The target was a PF08974 domain protein from Bacillota.

Target sequence: MKIDFDNKQMDLLNKIGFPFSLSEDLSDDDILLIDEKVSEYFQLNGIDNDRVNDIGFLCESIIDCIS

Starting antibody Fv, numbered sequentially along each chain: VH: EVQLVQSGAEVKKPGESLKISCKGSGYRFAIYYIAWVRQMPGKGLEWMGMIFPSTSVTRYSPSFQGQVTISADKSITTAYLQWSSLKASDTAMYYCARDYRGFRGVYAYWGQGTLVTVSS VL: DIVMTQTPLSSPVTLGQPASISCRSSQSVEYDDEHIRLSWLQQRPGQPPRLLIYKASTRLSGVPDRFSGSGAGTDFTLKISRVEAEDVGVYYCMQYFELPFTFGGGTKVEIK

A model of the two together, with the target as the first chain:
Amino acid sequence: MKIDFDNKQMDLLNKIGFPFSLSEDLSDDDILLIDEKVSEYFQLNGIDNDRVNDIGFLCESIIDCIS
Amino acid sequence: EVQLVQSGAEVKKPGESLKISCKGSGYRFAIYYIAWVRQMPGKGLEWMGMIFPSTSVTRYSPSFQGQVTISADKSITTAYLQWSSLKASDTAMYYCARDYRGFRGVYAYWGQGTLVTVSS
Amino acid sequence: DIVMTQTPLSSPVTLGQPASISCRSSQSVEYDDEHIRLSWLQQRPGQPPRLLIYKASTRLSGVPDRFSGSGAGTDFTLKISRVEAEDVGVYYCMQYFELPFTFGGGTKVEIK
């Protein structure tokens, strides 16, 4: 599966870091790893005072793309 | 596949302590919130609180703060709900639930429930 | 706490006919964007709750397309276009906008 992430999504994904190319065909295992690491990043960085922040919205958008 | 398996039904007397469990499998346990939800007999659902096992950060509904303890043991992928002194009003079905992906509060995975009966 | 109010309390429905369930929140459950933090759950008799819909209108994979959600702000609706026998149960809306997360009181769907 090849996913066309936008610039903000790619910047975040590159910041998180993955052992595969985000711009090539992604395996089911690659998608699972993106889902897990972005979900973790969301929980740690995407919430301020029990509200979703801009990082959180970006994480959610990535999770939607890989659905 | 993601599974949540809860401990068995309990019959207790007022004043006794109790700890029930929710064992998660098929996913990285530490990076998803586990929530506890109460359903009193014939009543609706009530959110009790949640824990993020990686950090042990725990959040409670004000209605349950100080009434129960939520905890987790990452080494055995298990979350817990416990009372130090049960009351008859604690008689209910208790569910654990896990978030759908990173969407905090979107409960796509549920345990089978643990019926707790507290009577003299 | 955000209060979630469901109507009706009970919805007896003839098989194959539509059902409509209303949920009203005491305050908005959406951020400044379009991300609505509202879900619908089904609880069949004797079973744990089952997620049907999140973000007010997004159906979880495997949920039949006869279930649809709509709404914004404080007013939300779950519709079942053609009620089947397996749809008997209690339906809950739930907000996950702010802690504590809260459920509606439930709507019982039953076959008449």

All structures and binding changes were computed predictions, and none was checked by measurement.

The first variant had histidine in place of VH Tyr32, tryptophan in place of VH Phe52 and serine in place of VL Tyr31. Predicted verdict: destabilizing for binding. VL Tyr31 had lain against target Arg51, Val52 and Phe57 and hydrogen-bonded to the Val52 backbone, VH Phe52 had rested on target Gln43, and VH Tyr32 had only grazed the surface. Serine was probably too small to replace the ring, but the variant gave no reliable model and no single mutation could be blamed. The starting Fv remained the working design.

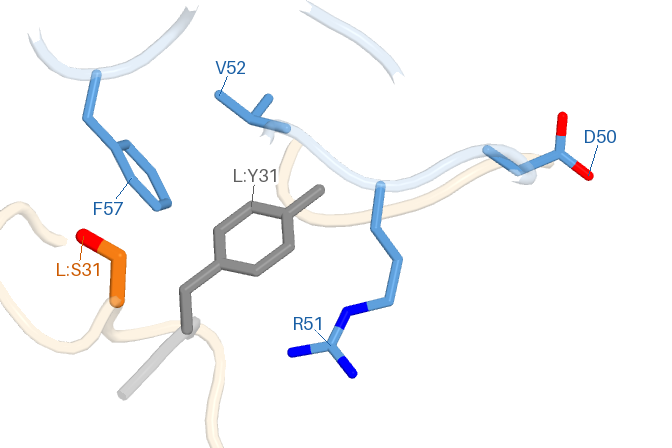
Serine in place of VL Tyr31 near target Arg51, Val52 and Phe57, with the old side chain gray, the new one orange and target residues blue. Each close-up shows one of several predicted models, with close polar atoms joined by dashes; the discussion ignores those that don't recur across predictions.

With tyrosine in place of VH Arg104, in CDR-H3, predicted performance was on par with the working design. Arginine had touched target Ile47 and hydrogen-bonded to the Asp50 backbone. Tyrosine gave up that bond and lay against target Phe42 and Ile47, while VH Phe52 picked up target Leu44. Added nonpolar contact may have balanced the lost bond. The mutation was not kept.

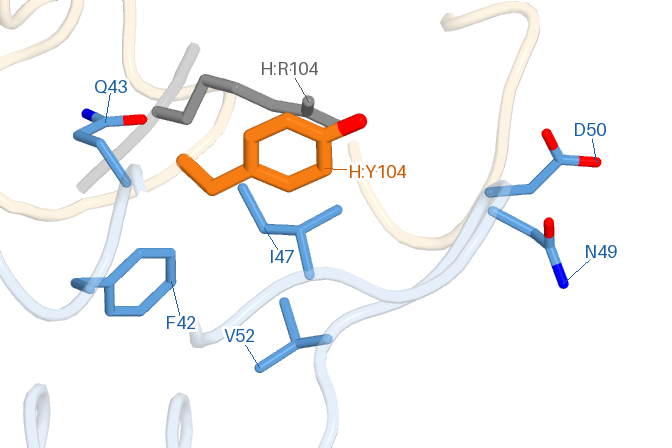
Tyrosine in place of VH Arg104, with target Phe42, Ile47, Asp50 and Val52.

A variant with asparagine in place of VL His35 was expected to bind about equally well. This CDR-L1 histidine had skimmed target Phe57 and Glu60, and asparagine settled against Phe57. Exchanging polar side chains at so light a contact apparently mattered little, and histidine stayed.

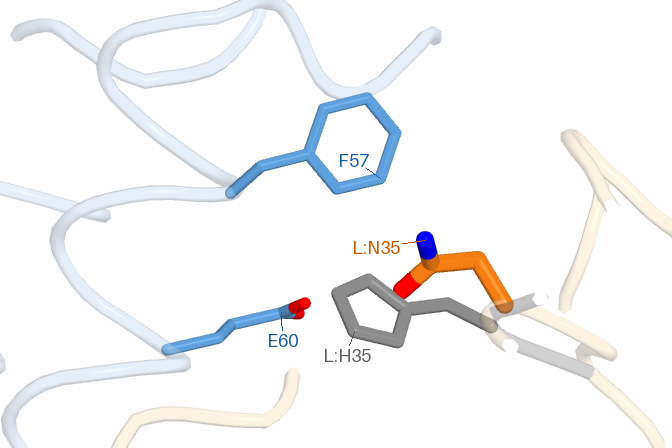
Asparagine in place of VL His35, beside target Phe57 and Glu60.

Glycine in place of VH Arg59, in CDR-H2, was computed to be neutral for binding. The salt bridge to target Asp50 disappeared, and glycine made no lasting contact. Elsewhere, VH Phe52 gained target Leu44 and VH Ile31 lost target Glu36. The bridge seemed to contribute little, as is common when water competes for charged groups. The working design was unchanged.

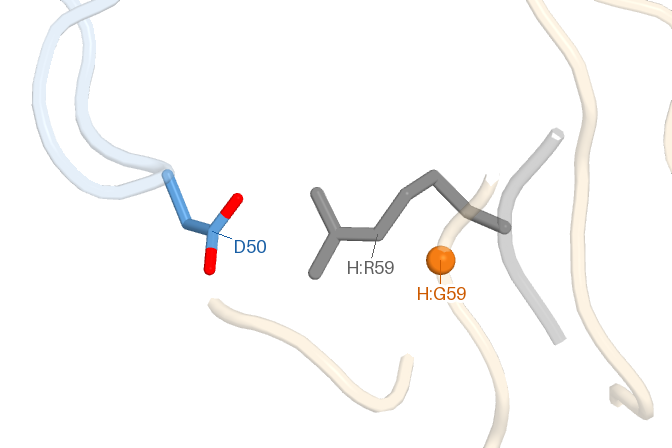
Glycine in place of VH Arg59, near target Asp50.

Leucine in place of VH Ile31, tryptophan in place of VH Tyr33 and leucine in place of VL Val29 together performed worse than the working design in the prediction. In CDR-H1, Ile31 had leaned on target Glu36 and Glu40, and Tyr33 on target Gln43, while VL Val29 had made no consistent contact. Tryptophan may have crowded the target helix, but the new complex was too uncertain to show a cause. All three were dropped.

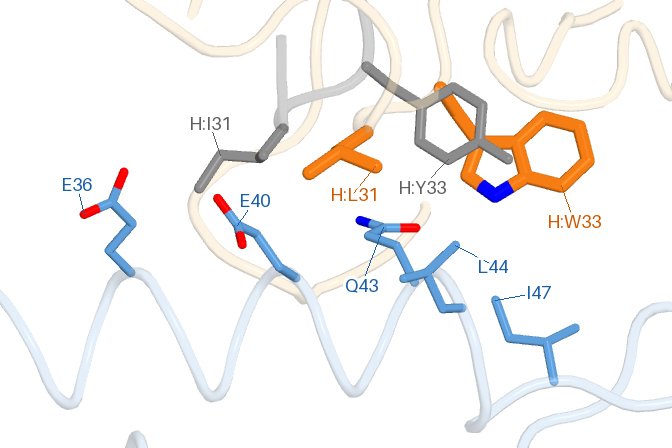
Leucine in place of VH Ile31 and tryptophan in place of VH Tyr33, with target Glu36, Glu40 and Gln43.

Lysine in place of VH Ser54 probably left binding about the same, according to the prediction. The CDR-H2 serine had no regular partner, whereas lysine reached target Glu40 and formed a salt bridge. The cost of ordering and desolvating a long, charged side chain may have cancelled the attraction. Serine was retained.

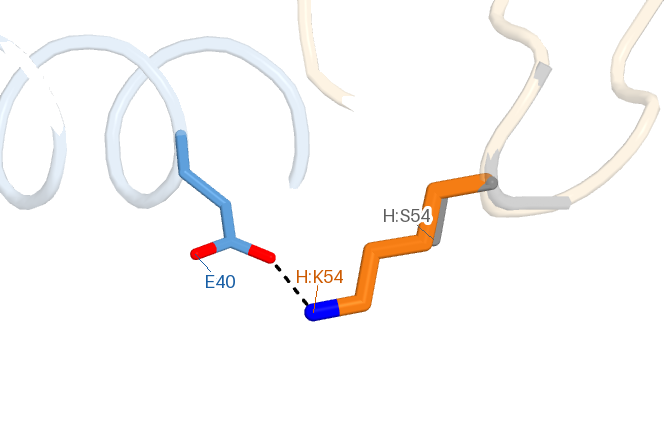
Lysine in place of VH Ser54, beside target Glu40.

The next variant combined isoleucine in place of VH Arg101, histidine in place of VL Tyr31 and glutamine in place of VL Asp33. Predicted verdict: destabilizing. Arg101, in CDR-H3, had formed a salt bridge with target Asp35, touched Ile63 and hydrogen-bonded to Ser67, and both VL residues had contacted target Phe57. Isoleucine could supply neither polar interaction, a plausible cost, although no dependable structure emerged and the mutations were not separated. None was kept.

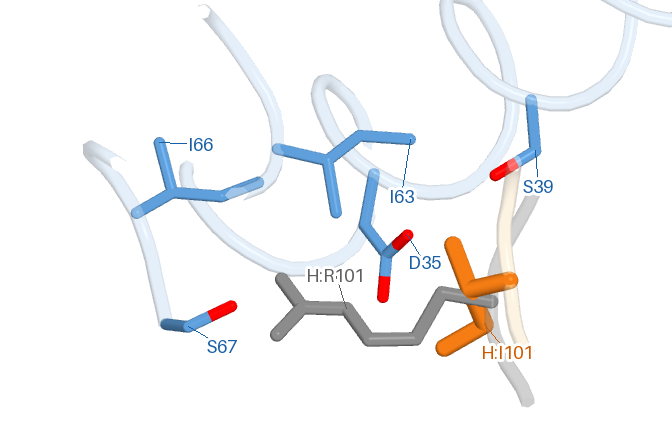
Isoleucine in place of VH Arg101, with target Asp35, Ile63 and Ser67.

With phenylalanine in place of VH Arg104, predicted performance was better than that of the working design. The hydrogen bond to the target Asp50 backbone was lost, but the ring extended the contact from Ile47 to Phe42 and Val52. This nonpolar patch evidently suited a plain aromatic ring better than a charge. In addition, VH Phe52 met target Leu44, VH Arg59 hydrogen-bonded to the target Asn49 backbone, and VL Glu98 touched target Asp50. This variant became the working design.

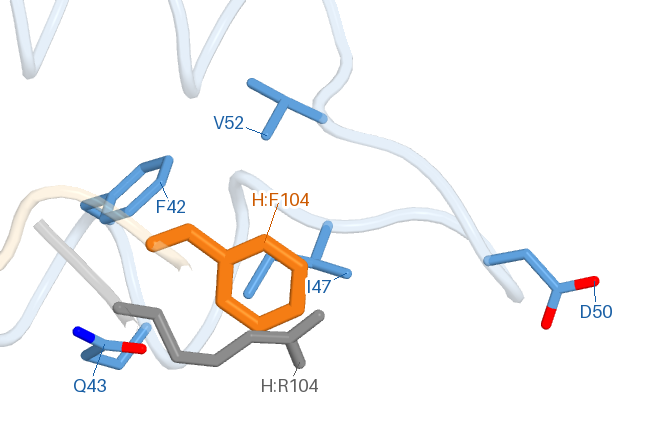
Phenylalanine in place of VH Arg104, with target Phe42, Ile47, Asp50 and Val52.

A variant with glutamate in place of VL Phe97, in CDR-L3, was expected to bind about equally well. Ring contact with target Arg51 gave way to a salt bridge. VL Tyr31 moved its hydrogen bond from the target Val52 backbone to Asp54, VL Asp32 came close to that same negative charge, and VH Arg101 lost a bond to the target Ile63 backbone. Gains and losses seemed to cancel, so phenylalanine stayed.

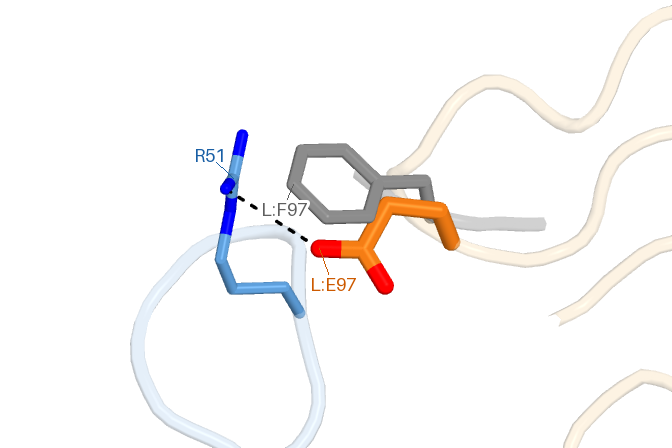
Glutamate in place of VL Phe97, beside target Arg51.

Leucine in place of VH Ile31, arginine in place of VH Phe104 and arginine in place of VL His35 were together computed to destabilize binding. Ile31 had contacted target Glu36 and Glu40, Phe104 the nonpolar patch, and His35 target Phe57. The variant could not be placed on the target with any certainty. Undoing the favorable mutation at VH 104 probably contributed, while the share of the other two was unknown. The variant was set aside.

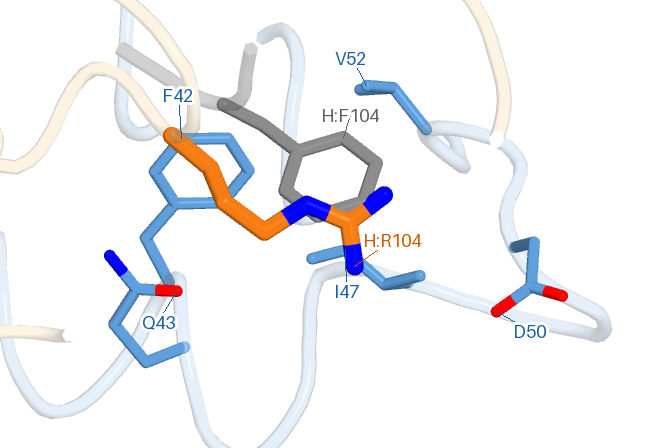
Arginine in place of VH Phe104, with target Phe42, Ile47, Asp50 and Val52.

Tryptophan in place of VL Tyr31 was modelled as performing on par with the working design. The indole kept the contact with target Phe57 but lost tyrosine's contact with Arg51 and its hydrogen bond to the Val52 backbone. A large ring against Phe57 thus appeared sufficient here. The working design kept tyrosine.

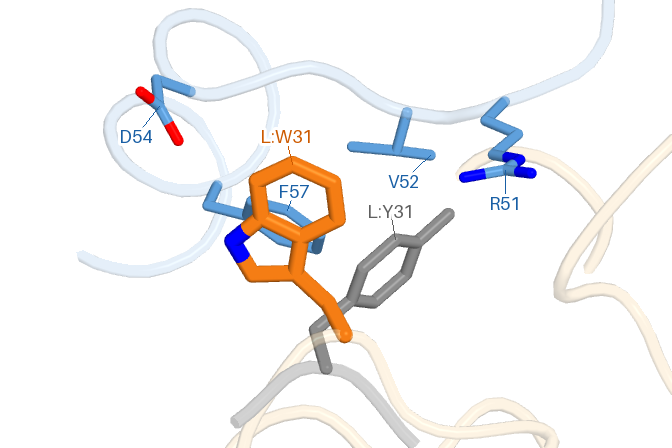
Tryptophan in place of VL Tyr31, with target Arg51, Val52 and Phe57.

A variant with tryptophan in place of VH Arg101, methionine in place of VH Phe103 and lysine in place of VL Leu99 was expected to bind worse. Tryptophan spread across target Ile31, Asp35, Ile63, Ile66 and Ser67 and made a backbone hydrogen bond to Ser39, but arginine's bridge to Asp35 and bonds to Ile63 and Ser67 were gone. Methionine held target Ile63 and Asp64 but not Glu60. Lysine exchanged a backbone hydrogen bond with target Asp50 for a salt bridge.

VH Phe52, Arg59 and Phe104 also lost target Leu44, Asn49 and Val52, respectively. The broader contact of tryptophan apparently did not repay the combined losses, and none of the mutations was carried forward.

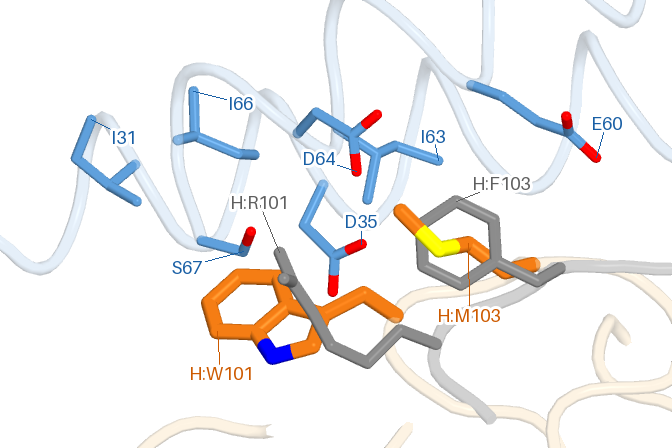
Tryptophan in place of VH Arg101 and methionine in place of VH Phe103, with target Asp35, Glu60, Ile63, Asp64 and Ser67.

Another variant carried asparagine in place of VH Tyr32, alanine in place of VH Phe104 and phenylalanine in place of VL Tyr31. Predicted verdict: destabilizing. Alanine reached only Phe42 of the target patch. VL Phe31 kept target Phe57 but lost Arg51 and the bond to Val52, and asparagine, like the tyrosine before it, scarcely met the target. Hydrogen bonds to the target Asn49 and Ile63 backbones also went. Uncovering the patch was a likely cause, though not an isolated one, and the variant was dropped.

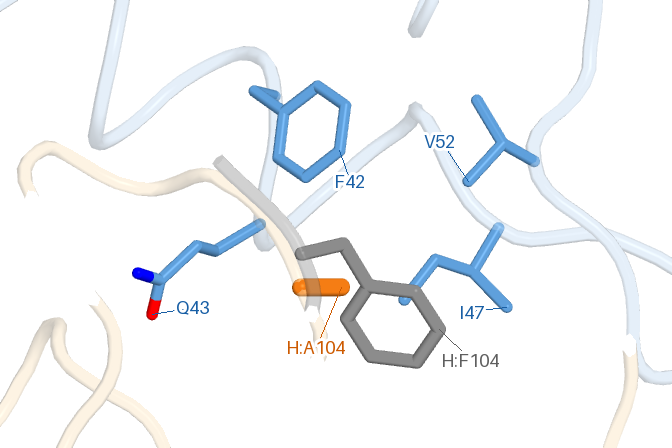
Alanine in place of VH Phe104, with target Phe42, Ile47 and Val52.

With arginine in place of VH Tyr32, phenylalanine in place of VH Tyr33 and serine in place of VH Phe103, predicted performance was far better than that of the working design. Where Tyr32 had only brushed target Ser39, arginine hydrogen-bonded to it and formed a salt bridge with Asp35. Phe33 kept target Gln43 and exchanged Ile47 for Phe42. Ser103 gave up the ring's contacts with target Glu60, Ile63 and Asp64, retaining just a faint touch on Glu60.

The Fv also shifted: VH Ile31 moved from target Glu40 to Asp35, VH Phe52 moved from target Leu44 to Ser39 and Glu40, and VH Arg59 released target Asn49. A positive charge plausibly suited this acidic helix, and the small serine may have let the Fv resettle, but the gain could be assigned only to the set. All three entered the working design.

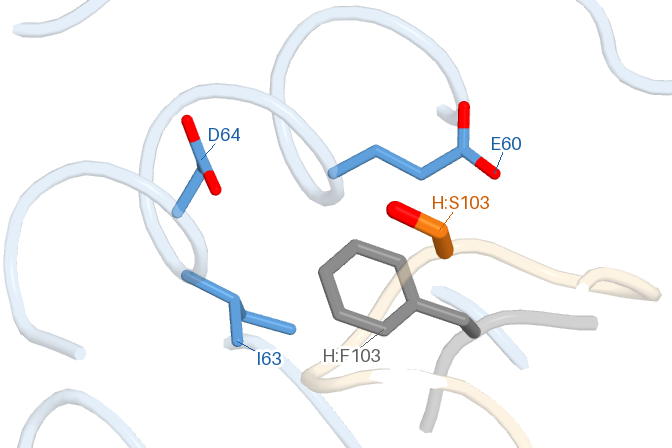
Serine in place of VH Phe103, with target Glu60, Ile63 and Asp64.

A variant with tyrosine in place of VH Phe104 was expected to bind worse. Both rings lay against target Phe42, Ile47 and Val52, with the same backbone hydrogen bond to Glu60, so the contacts did not explain the result. A penalty for placing a hydroxyl in nonpolar surroundings would fit, as tyrosine had earlier only matched arginine. Phenylalanine stayed.

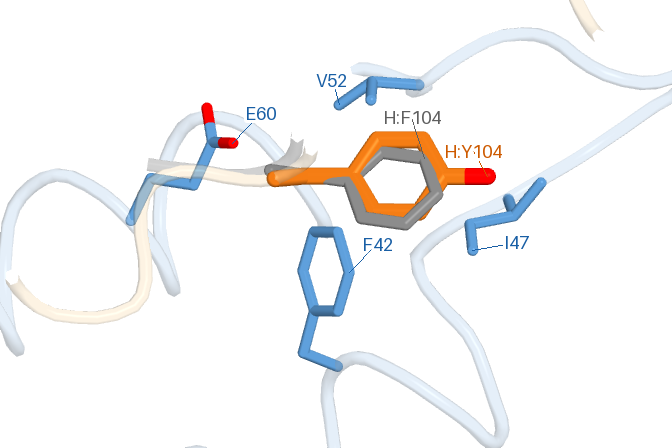
Tyrosine in place of VH Phe104, with target Phe42, Ile47, Val52 and Glu60.

Aspartate in place of VH Thr55, in CDR-H2, was computed to stabilize binding. Threonine had simply rested against target Gln43. Aspartate kept that contact and added a hydrogen bond, and VH Arg59 gained one to the same glutamine. An acceptor and a donor probably complemented the amide well enough to accommodate another negative charge near an acidic target. The mutation was kept.

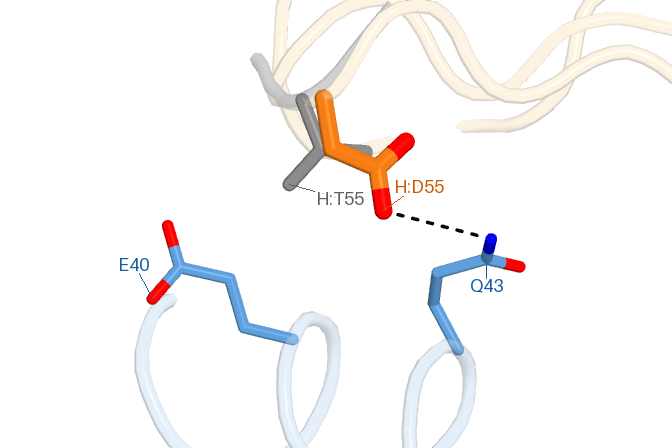
Aspartate in place of VH Thr55, with target Glu40 and Gln43.

The best design overall carried VH Arg32, Phe33, Asp55, Ser103 and Phe104, with VL unchanged. It was predicted to bind far better than the starting Fv, and its interface was modelled with confidence.

Final sequence: VH: EVQLVQSGAEVKKPGESLKISCKGSGYRFAIRFIAWVRQMPGKGLEWMGMIFPSDSVTRYSPSFQGQVTISADKSITTAYLQWSSLKASDTAMYYCARDYRGSFGVYAYWGQGTLVTVSS VL: DIVMTQTPLSSPVTLGQPASISCRSSQSVEYDDEHIRLSWLQQRPGQPPRLLIYKASTRLSGVPDRFSGSGAGTDFTLKISRVEAEDVGVYYCMQYFELPFTFGGGTKVEIK

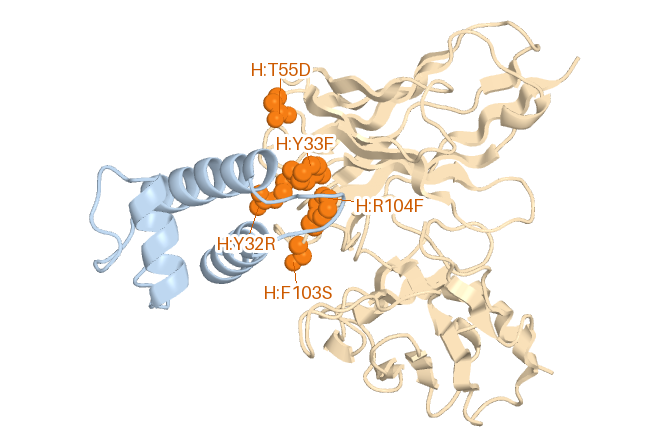
The whole final complex, with the target pale blue, the binder pale orange and side chains that differ from the start as orange spheres.

For this target, the predictions favored a nonpolar ring flanked by polar partners. VH 104 did best as phenylalanine against target Phe42, Ile47 and Val52. Target Gln43 was best served by the rings of VH Phe33 and Phe52 together with hydrogen bonds from VH Asp55 and Arg59. Arginines met the acidic helices in the final model, pairing VH 28 with target Glu36, VH 32 with Asp35, VH 101 with Asp64 and VL 37 with Glu60. VH Arg32 was supported only in company with Phe33 and Ser103. At VL 31, either tyrosine or tryptophan served against target Phe57, while CDR-L3 covered target Asp50 and Arg51.

The predictions argued against tyrosine or arginine at VH 104. Less directly, since these mutations came in groups, they also disfavored alanine there, leucine at VH 31, nonpolar replacements for VH Arg101 and smaller side chains at VL 31. New salt bridges from VH 54 or VL 97 brought no predicted gain, so a charge pair alone was not reason enough to keep a mutation.